# Mutating a helical minibinder against a CaMKII association-domain protein

This site posed a mixed chemical problem: a binder had to cover aromatic rings and a methionine on a helix while also accommodating a neighbouring polar stretch of glutamate, asparagine and histidine. The target was a Planctomycetota protein containing a calcium/calmodulin-dependent protein kinase II (CaMKII) association domain.

Target sequence: MPDSRNHETEIIELTRQLVESIVHSDWETYTQLCSEDLTAYEPEANGHLVKGMAFHKHYFDMQNASPYANATTTLSSPSVRMMGEKAAVIAYVRLTQRVGSDNKSTTSSTQETRVWQQIDDVWKHVHFHRT

Starting minibinder, 78 residues: REQELRDLRRILRKLRRAKRAAEREAARNGATPAIEARIERLAREILTTEIFIAMIEDGVPDIDEDLLHGIIADLGAQ

Backbone model:
């Protein structure tokens, strides 16, 4: 039987996979990890709650048109809180490094909180808040 | 949907003009943190507007009405 630390490691790995899918516009992986009724607060929704997957699909489609393919992400100081055995909250600072066409690098940061829920024995991403 | 699309296209044109103006200012006078923040905010608002235009044009059946109308009100008030 997995203990709390095994679940925490699993949540961190799932979150890393989720963020990599965003950075690389991997819609197939993203939807496999997300619940269809995902909710979110994020800057692109200008303070309004996003419901469902359609907003995110169009975000991914817009990213695929972008010339900036060379981004690297890091989850800084991830903290996982298990809420029983079938729910978890993870919080971290997401660092994104981009190298532009002028060979200059920039680093940006966002604070992210994500909620995971085990549904039918599969962990699903069900909510996030990104600033 | 036709009125919302007209509103979003108007918003998009205004945002694109504002971003180009900020970029020209940065090129002339140097990019300050304030100008860089403004360019970043405008780029995000442009992306938001483009996403909703695409959702309407693709005929997404379950667009969140509160979200759509809130976006139009907030960005249209600029």
């Amino acid at each position: 039987m997995p203990d709390s630390r095994n679940h925490e490691t699993e949540i961190i790995e799932l979150t890393r996979q989720l963020v990599e899918s965003i950075v690389h516009s991997d819609w197939e992986t993203y939807t496999q990890l997300c619940s269809e009724d995902l909710t979110a607060y994020e800057p692109e929704a200008n303070g309004h709650l996003v419901k469902g997957m359609a907003f995110h699909k169009h975000y991914f489609d817009m990213q695929n048109a972008s010339p900036y393919a060379n981004a690297t992400t890091t989850l800084s100081s991830p903290s996982v809180r298990m809420m029983g055995e079938k729910a978890a909250v993870i919080a971290y600072v997401r660092l994104t490094q981009r190298v532009g066409s002028d060979n200059k690098s920039t680093t940006s940061s966002t604070q992210e909180t994500r909620v995971w829920q085990q549904i039918d024995d599969v962990w699903k991403h069900v909510h996030f808040h990104r600033t | 949907r036709e009125q919302e699309l007209r509103d979003l296209r108007r918003i998009l044109r205004k945002l694109r003009r504002a971003k180009r103006a900020a970029e020209r200012e940065a090129a002339r006078n140097g990019a300050t943190p304030a100008i860089e923040a403004r360019i970043e905010r405008l780029a995000r608002e442009i992306l938001t507007t483009e996403i909703f235009i695409a959702m309407i044009e693709d005929g997404v059946p379950d667009i969140d009405e509160d979200l759509l109308h809130g976006i139009i009100a907030d960005l249209g008030a600029q």

All structures and outcomes here were computed rather than measured, so real binding may differ.

The binder's second helix lay across target Phe55, His58, Tyr59 and Met62 and reached target Pro43 and Glu44. Its third helix met the target loop around Asn46 and His48. Each round mutated the best design so far, called the template.

## Round 1: Arg38 to Glu

With binder Arg38 mutated to Glu, the target was predicted to be held about equally tightly. Neither side chain made a steady target contact from this spot on the second helix, which probably explained the tolerance of a charge reversal. The template kept Arg38.

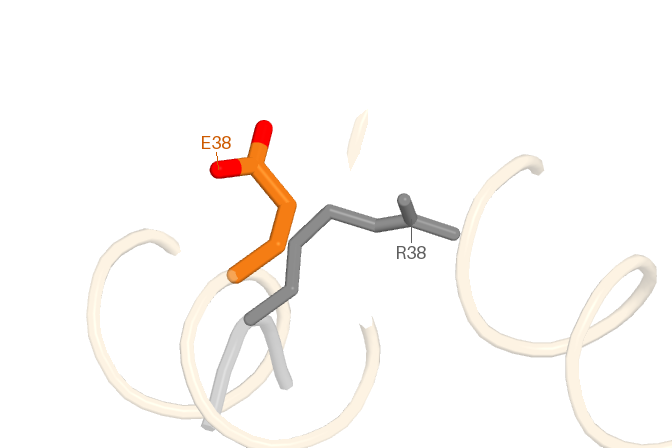
Binder Arg38 to Glu, with no target residue near enough to draw; close-ups show the old side chain gray, the new one orange and target residues blue. Only one of the repeated predictions is pictured each time, with dashes for its possible hydrogen bonds; only those that persist from model to model count as bonds in the text.

## Round 2: Met55 to Phe

Mutating binder Met55 to Phe was expected to weaken the complex. The methionine had nestled against target Ala54, Phe55 and His58, whereas the variant could not be placed reliably. A rigid ring may have been unable to follow a surface that suited a flexible chain. Met55 stayed.

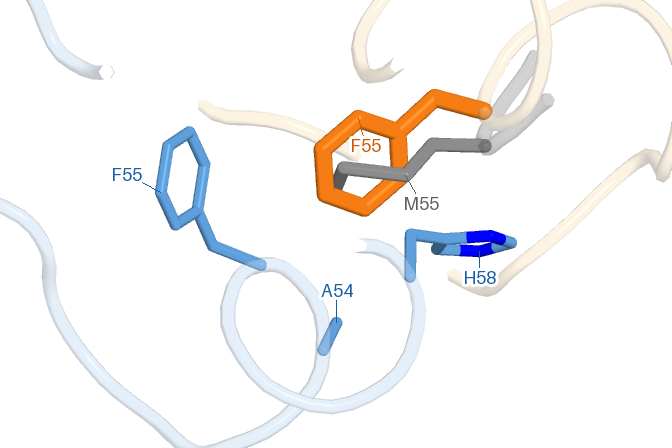
Binder Met55 to Phe, with target Ala54, Phe55 and His58.

## Round 3: Glu50 to Arg

The binder's Glu50 to Arg variant was predicted to associate more readily than the template, and replaced it. Both side chains rested on target Met62, and binder Ile71 lost its contact with target Asn46, so the contacts did not explain the gain. Positive charge may simply have suited this rather acidic target better.

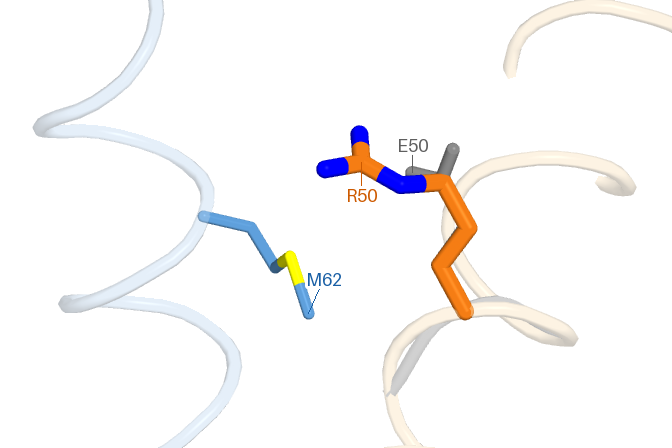
Binder Glu50 to Arg, with target Met62.

## Round 4: Ile51 to Trp

The binder with Ile51 mutated to Trp underperformed the template in predicted binding. Isoleucine had sat among target Phe55, His58 and Tyr59, and the indole also reached target Glu44 and Met62. Binder Thr48 picked up target Ala45 and Asn46, but binder Arg44 lost target Pro43 and Glu44, and binder Leu47 lost target Tyr59. The bulky ring apparently gained its contacts at its neighbours' expense, and it was dropped.

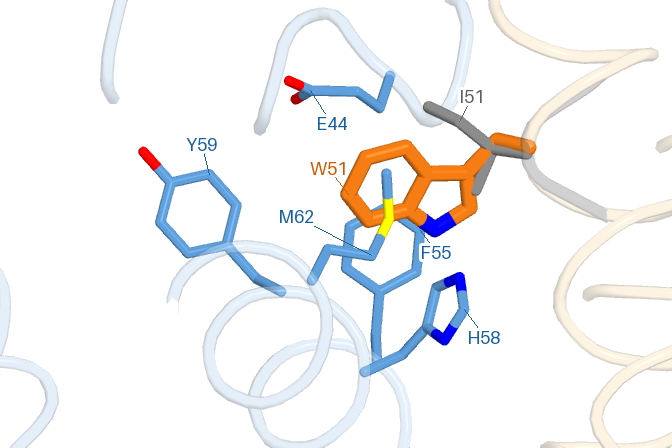
Binder Ile51 to Trp, with the old binder laid onto the new pose, beside target Glu44, Phe55, His58, Tyr59 and Met62.

## Round 5: Ala54 to Leu

Were binder Ala54 to Leu adopted, the target was expected to be held more weakly. Leucine kept alanine's contact with target His58 and added target Met62, but binder Asp74 lost its hydrogen bond to target Asn46. Extra bulk on the second helix may have nudged the third out of position. The template kept Ala54.

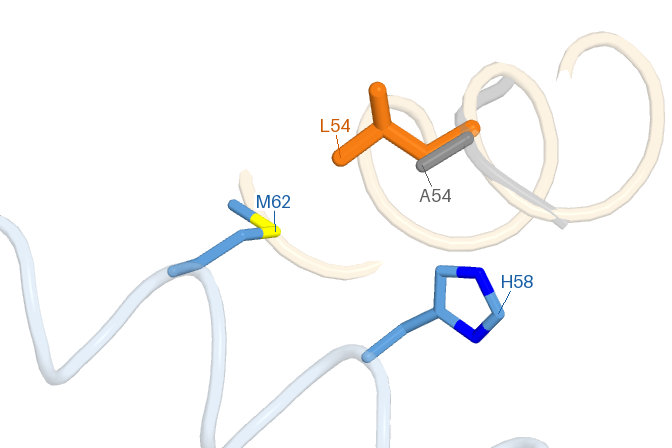
Binder Ala54 to Leu, with target His58 and Met62.

## Round 6: Arg16 to Glu and Arg50 to Glu

With binder Arg16 and Arg50 both mutated to Glu, the modelled complex weakened. Position 16, on the first helix, had no lasting target contact, and position 50 touched target Met62 either way. Undoing round 3 plausibly accounted for the loss, although the Arg16 mutation was never tested alone. Both arginines stayed.

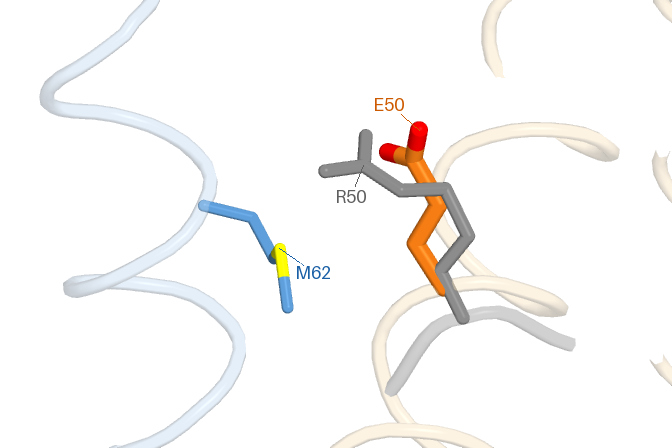
Binder Arg50 to Glu, with target Met62.

## Round 7: Ile51 to Thr and Asp58 to Tyr

The variant combining binder Ile51 to Thr and Asp58 to Tyr was predicted to associate far less readily. It had no dependable pose and was discarded. Threonine offered less hydrophobic surface to target Phe55, His58 and Tyr59, while tyrosine removed the carboxylate that had hydrogen-bonded to target His58. Either could have been responsible.

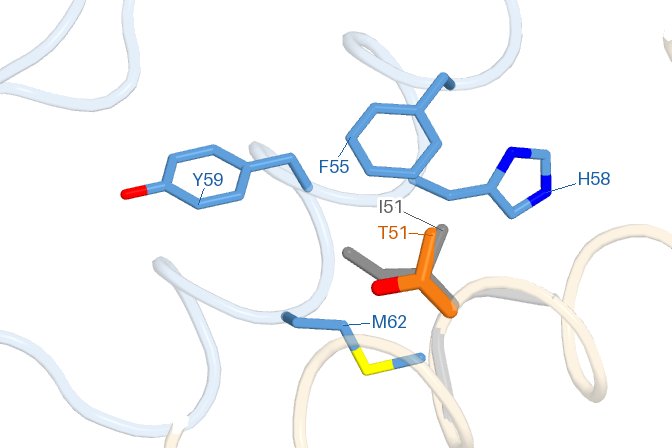
Binder Ile51 to Thr, laid onto the earlier design's pose, with target Phe55, His58, Tyr59 and Met62.

## Round 8: Arg44 to Glu and Ala54 to Tyr

The binder with Arg44 to Glu and Ala54 to Tyr fell far below the template in predicted binding, and its placement was uncertain. Arginine had lain against target Pro43 and Glu44, where an acid risked repulsion, and tyrosine may have crowded target His58. The two effects could not be separated, and neither mutation was kept.

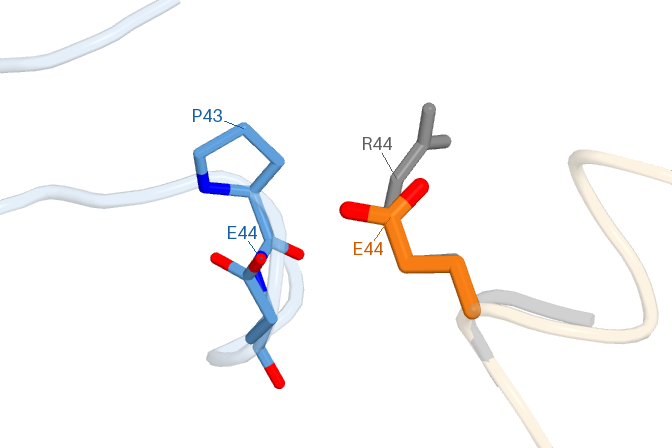
Binder Arg44 to Glu, with target Pro43 and Glu44.

## Round 9: Ile51 to Tyr

With binder Ile51 mutated to Tyr, the predicted hold on the target was weaker. The phenol touched target Glu44, Phe55, His58 and Met62 and hydrogen-bonded to the backbone of target Phe55 and Tyr59. Binder Thr48 and Val60 also gained contacts. Yet binder Arg44 and Leu47 lost the same partners as with tryptophan, again suggesting that a large ring displaced useful packing. Ile51 stayed.

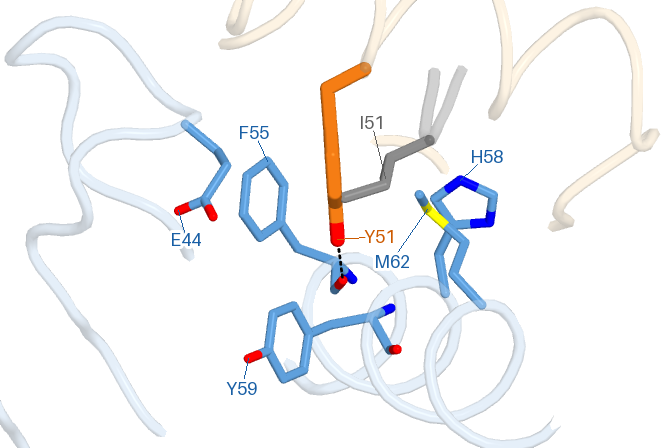
Binder Ile51 to Tyr, with target Glu44, Phe55, His58, Tyr59 and Met62.

## Round 10: Arg1 to His and Gly76 to Glu

Owing to binder Arg1 to His and Gly76 to Glu together, the modelled complex strengthened, and both entered the template. Neither position contacted the target steadily, though binder Asp58 gained packing against target His58. Replacing glycine might have steadied the third helix, but the contacts gave no clear explanation and neither mutation was tested alone.

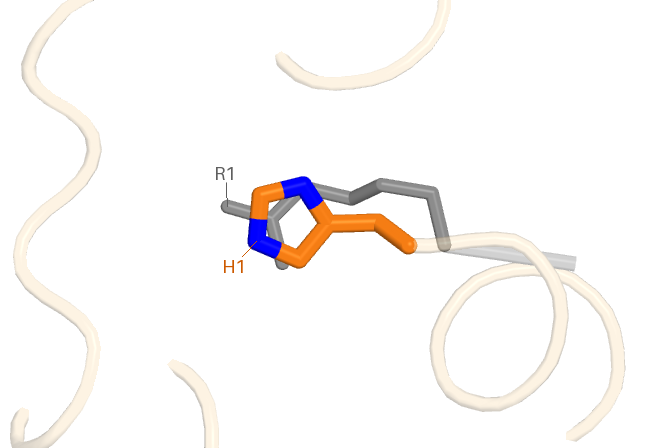
Binder Arg1 to His, with no target residue close enough to draw.

## Round 11: Thr48 to Tyr and Ala54 to Tyr

The variant with binder Thr48 and Ala54 both mutated to Tyr was expected to associate far less readily. Threonine had touched target Glu44 and hydrogen-bonded to its backbone, while alanine had sat against target His58. No trustworthy pose emerged, perhaps because one or both rings lacked room. The template was unchanged.

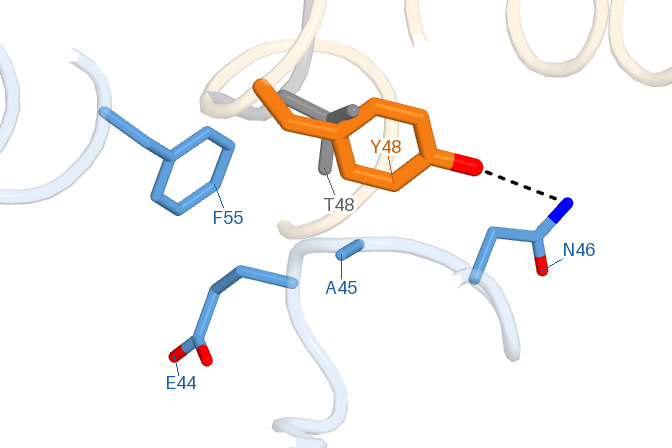
Binder Thr48 to Tyr, with target Glu44, Ala45, Asn46 and Phe55.

## Round 12: Ile51 to Met and Asp74 to Tyr

The binder with Ile51 to Met and Asp74 to Tyr was predicted to bind far worse than the template, and could not be positioned with confidence. The pair altered the packing on the target's aromatic patch and removed the carboxylate bonded to target His48, so the blame could not be assigned. Both were dropped.

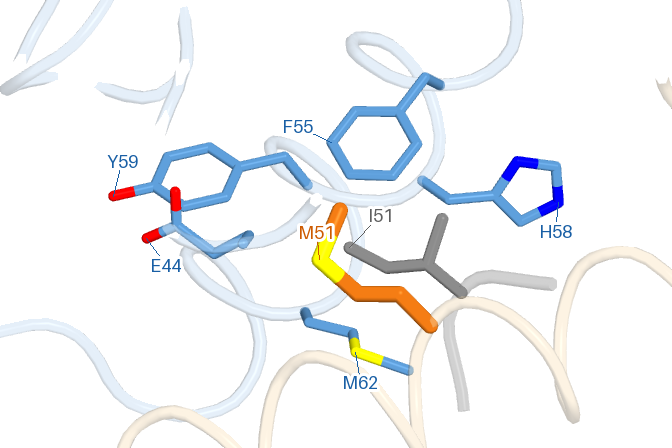
Binder Ile51 to Met, with target Glu44, Phe55, His58, Tyr59 and Met62.

## Round 13: Arg44 to Trp

Were binder Arg44 to Trp adopted, the target was expected to be held far more weakly. Tryptophan still touched target Glu44 but lost target Pro43, and new contacts from binder Gly70 and Asp74 to target His48 did not compensate. A flexible, positive side chain probably suited this acidic edge better. Arg44 stayed.

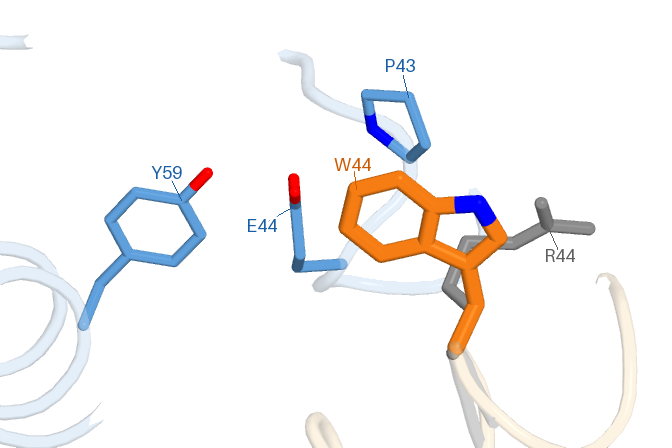
Binder Arg44 to Trp, with target Pro43, Glu44 and Tyr59.

## Round 14: Ala43 to Ser

After binder Ala43 was mutated to Ser, the modelled complex stayed about as strong as before. Neither residue engaged the target steadily. Binder Asp58 lost its hydrogen bond to target His58, hinting that this bond mattered little. The template kept Ala43.

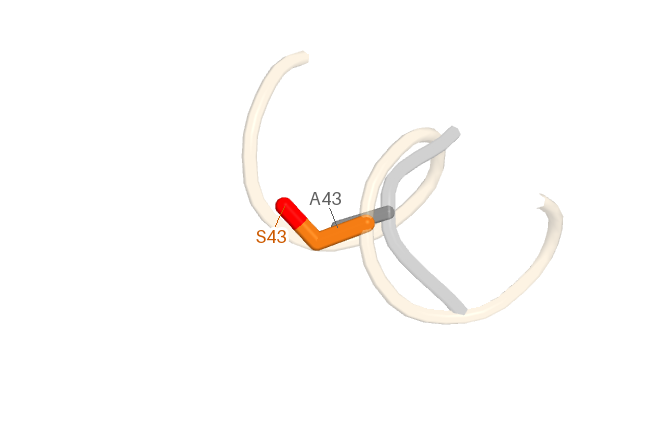
Binder Ala43 to Ser, with no target residue within drawing distance.

## Round 15: Thr48 to His

The binder's Thr48 to His variant was predicted to associate far less readily. Histidine touched target Glu44 and Asn46 but lacked threonine's hydrogen bond to the Glu44 backbone, and binder Arg44 came away from target Pro43 and Glu44. A short hydroxyl-bearing side chain seemed to fit where a ring did not. Thr48 stayed.

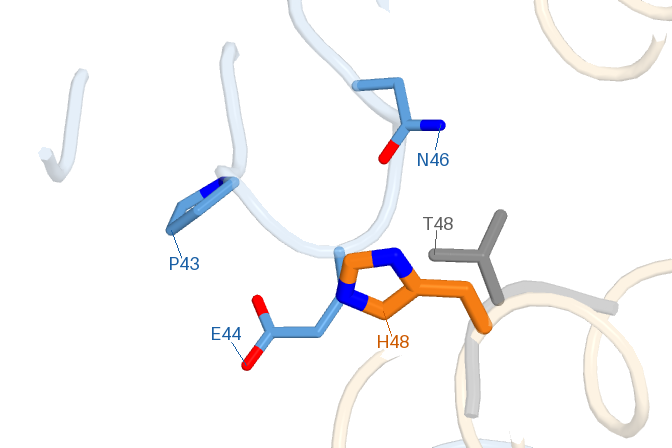
Binder Thr48 to His, with target Pro43, Glu44 and Asn46.

## Round 16: Phe52 to Leu

The binder with Phe52 mutated to Leu was predicted to outbind the template, and replaced it. Both side chains leaned on target Phe55, so the contacts alone did not explain the gain. The smaller leucine may have settled more comfortably against that ring.

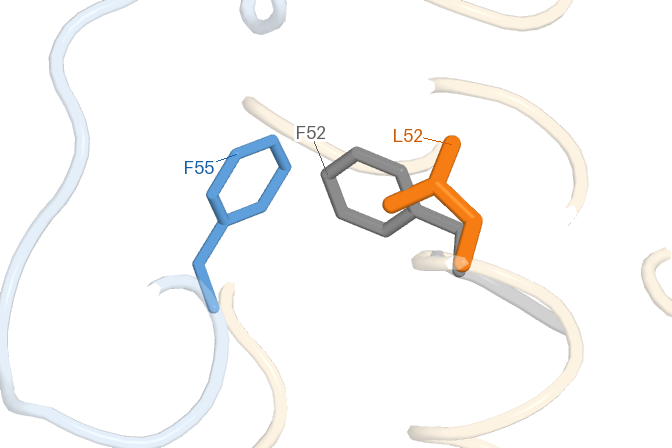
Binder Phe52 to Leu, with target Phe55.

## What the predictions favored

The best design carried Arg1 to His, Glu50 to Arg, Phe52 to Leu and Gly76 to Glu. It was predicted to bind far better than the starting design, with a confidently modelled interface.

Final sequence: HEQELRDLRRILRKLRRAKRAAEREAARNGATPAIEARIERLAREILTTRILIAMIEDGVPDIDEDLLHGIIADLEAQ

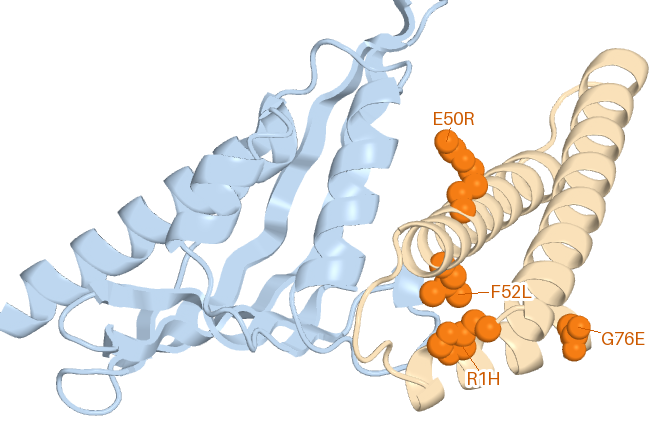
The whole final complex, with the target pale blue, the binder pale orange and side chains differing from the start as orange spheres.

The predictions favored a second helix that met the target's aromatic patch with non-aromatic hydrophobic side chains: binder Leu47, Ile51, Leu52 and Met55, plus a small Ala54. They preferred binder Arg50 beside target Met62, and binder Arg44 and the hydrogen-bonding Thr48 at target Glu44. On the binder's third helix, Leu67 and Ile71 supplied packing and Asp74 bonded to target Asn46 and His48, though none was mutated alone.

The main thing to avoid was added bulk on the binding face. Every variant that introduced an aromatic ring there had weaker predicted binding, even when it made new contacts.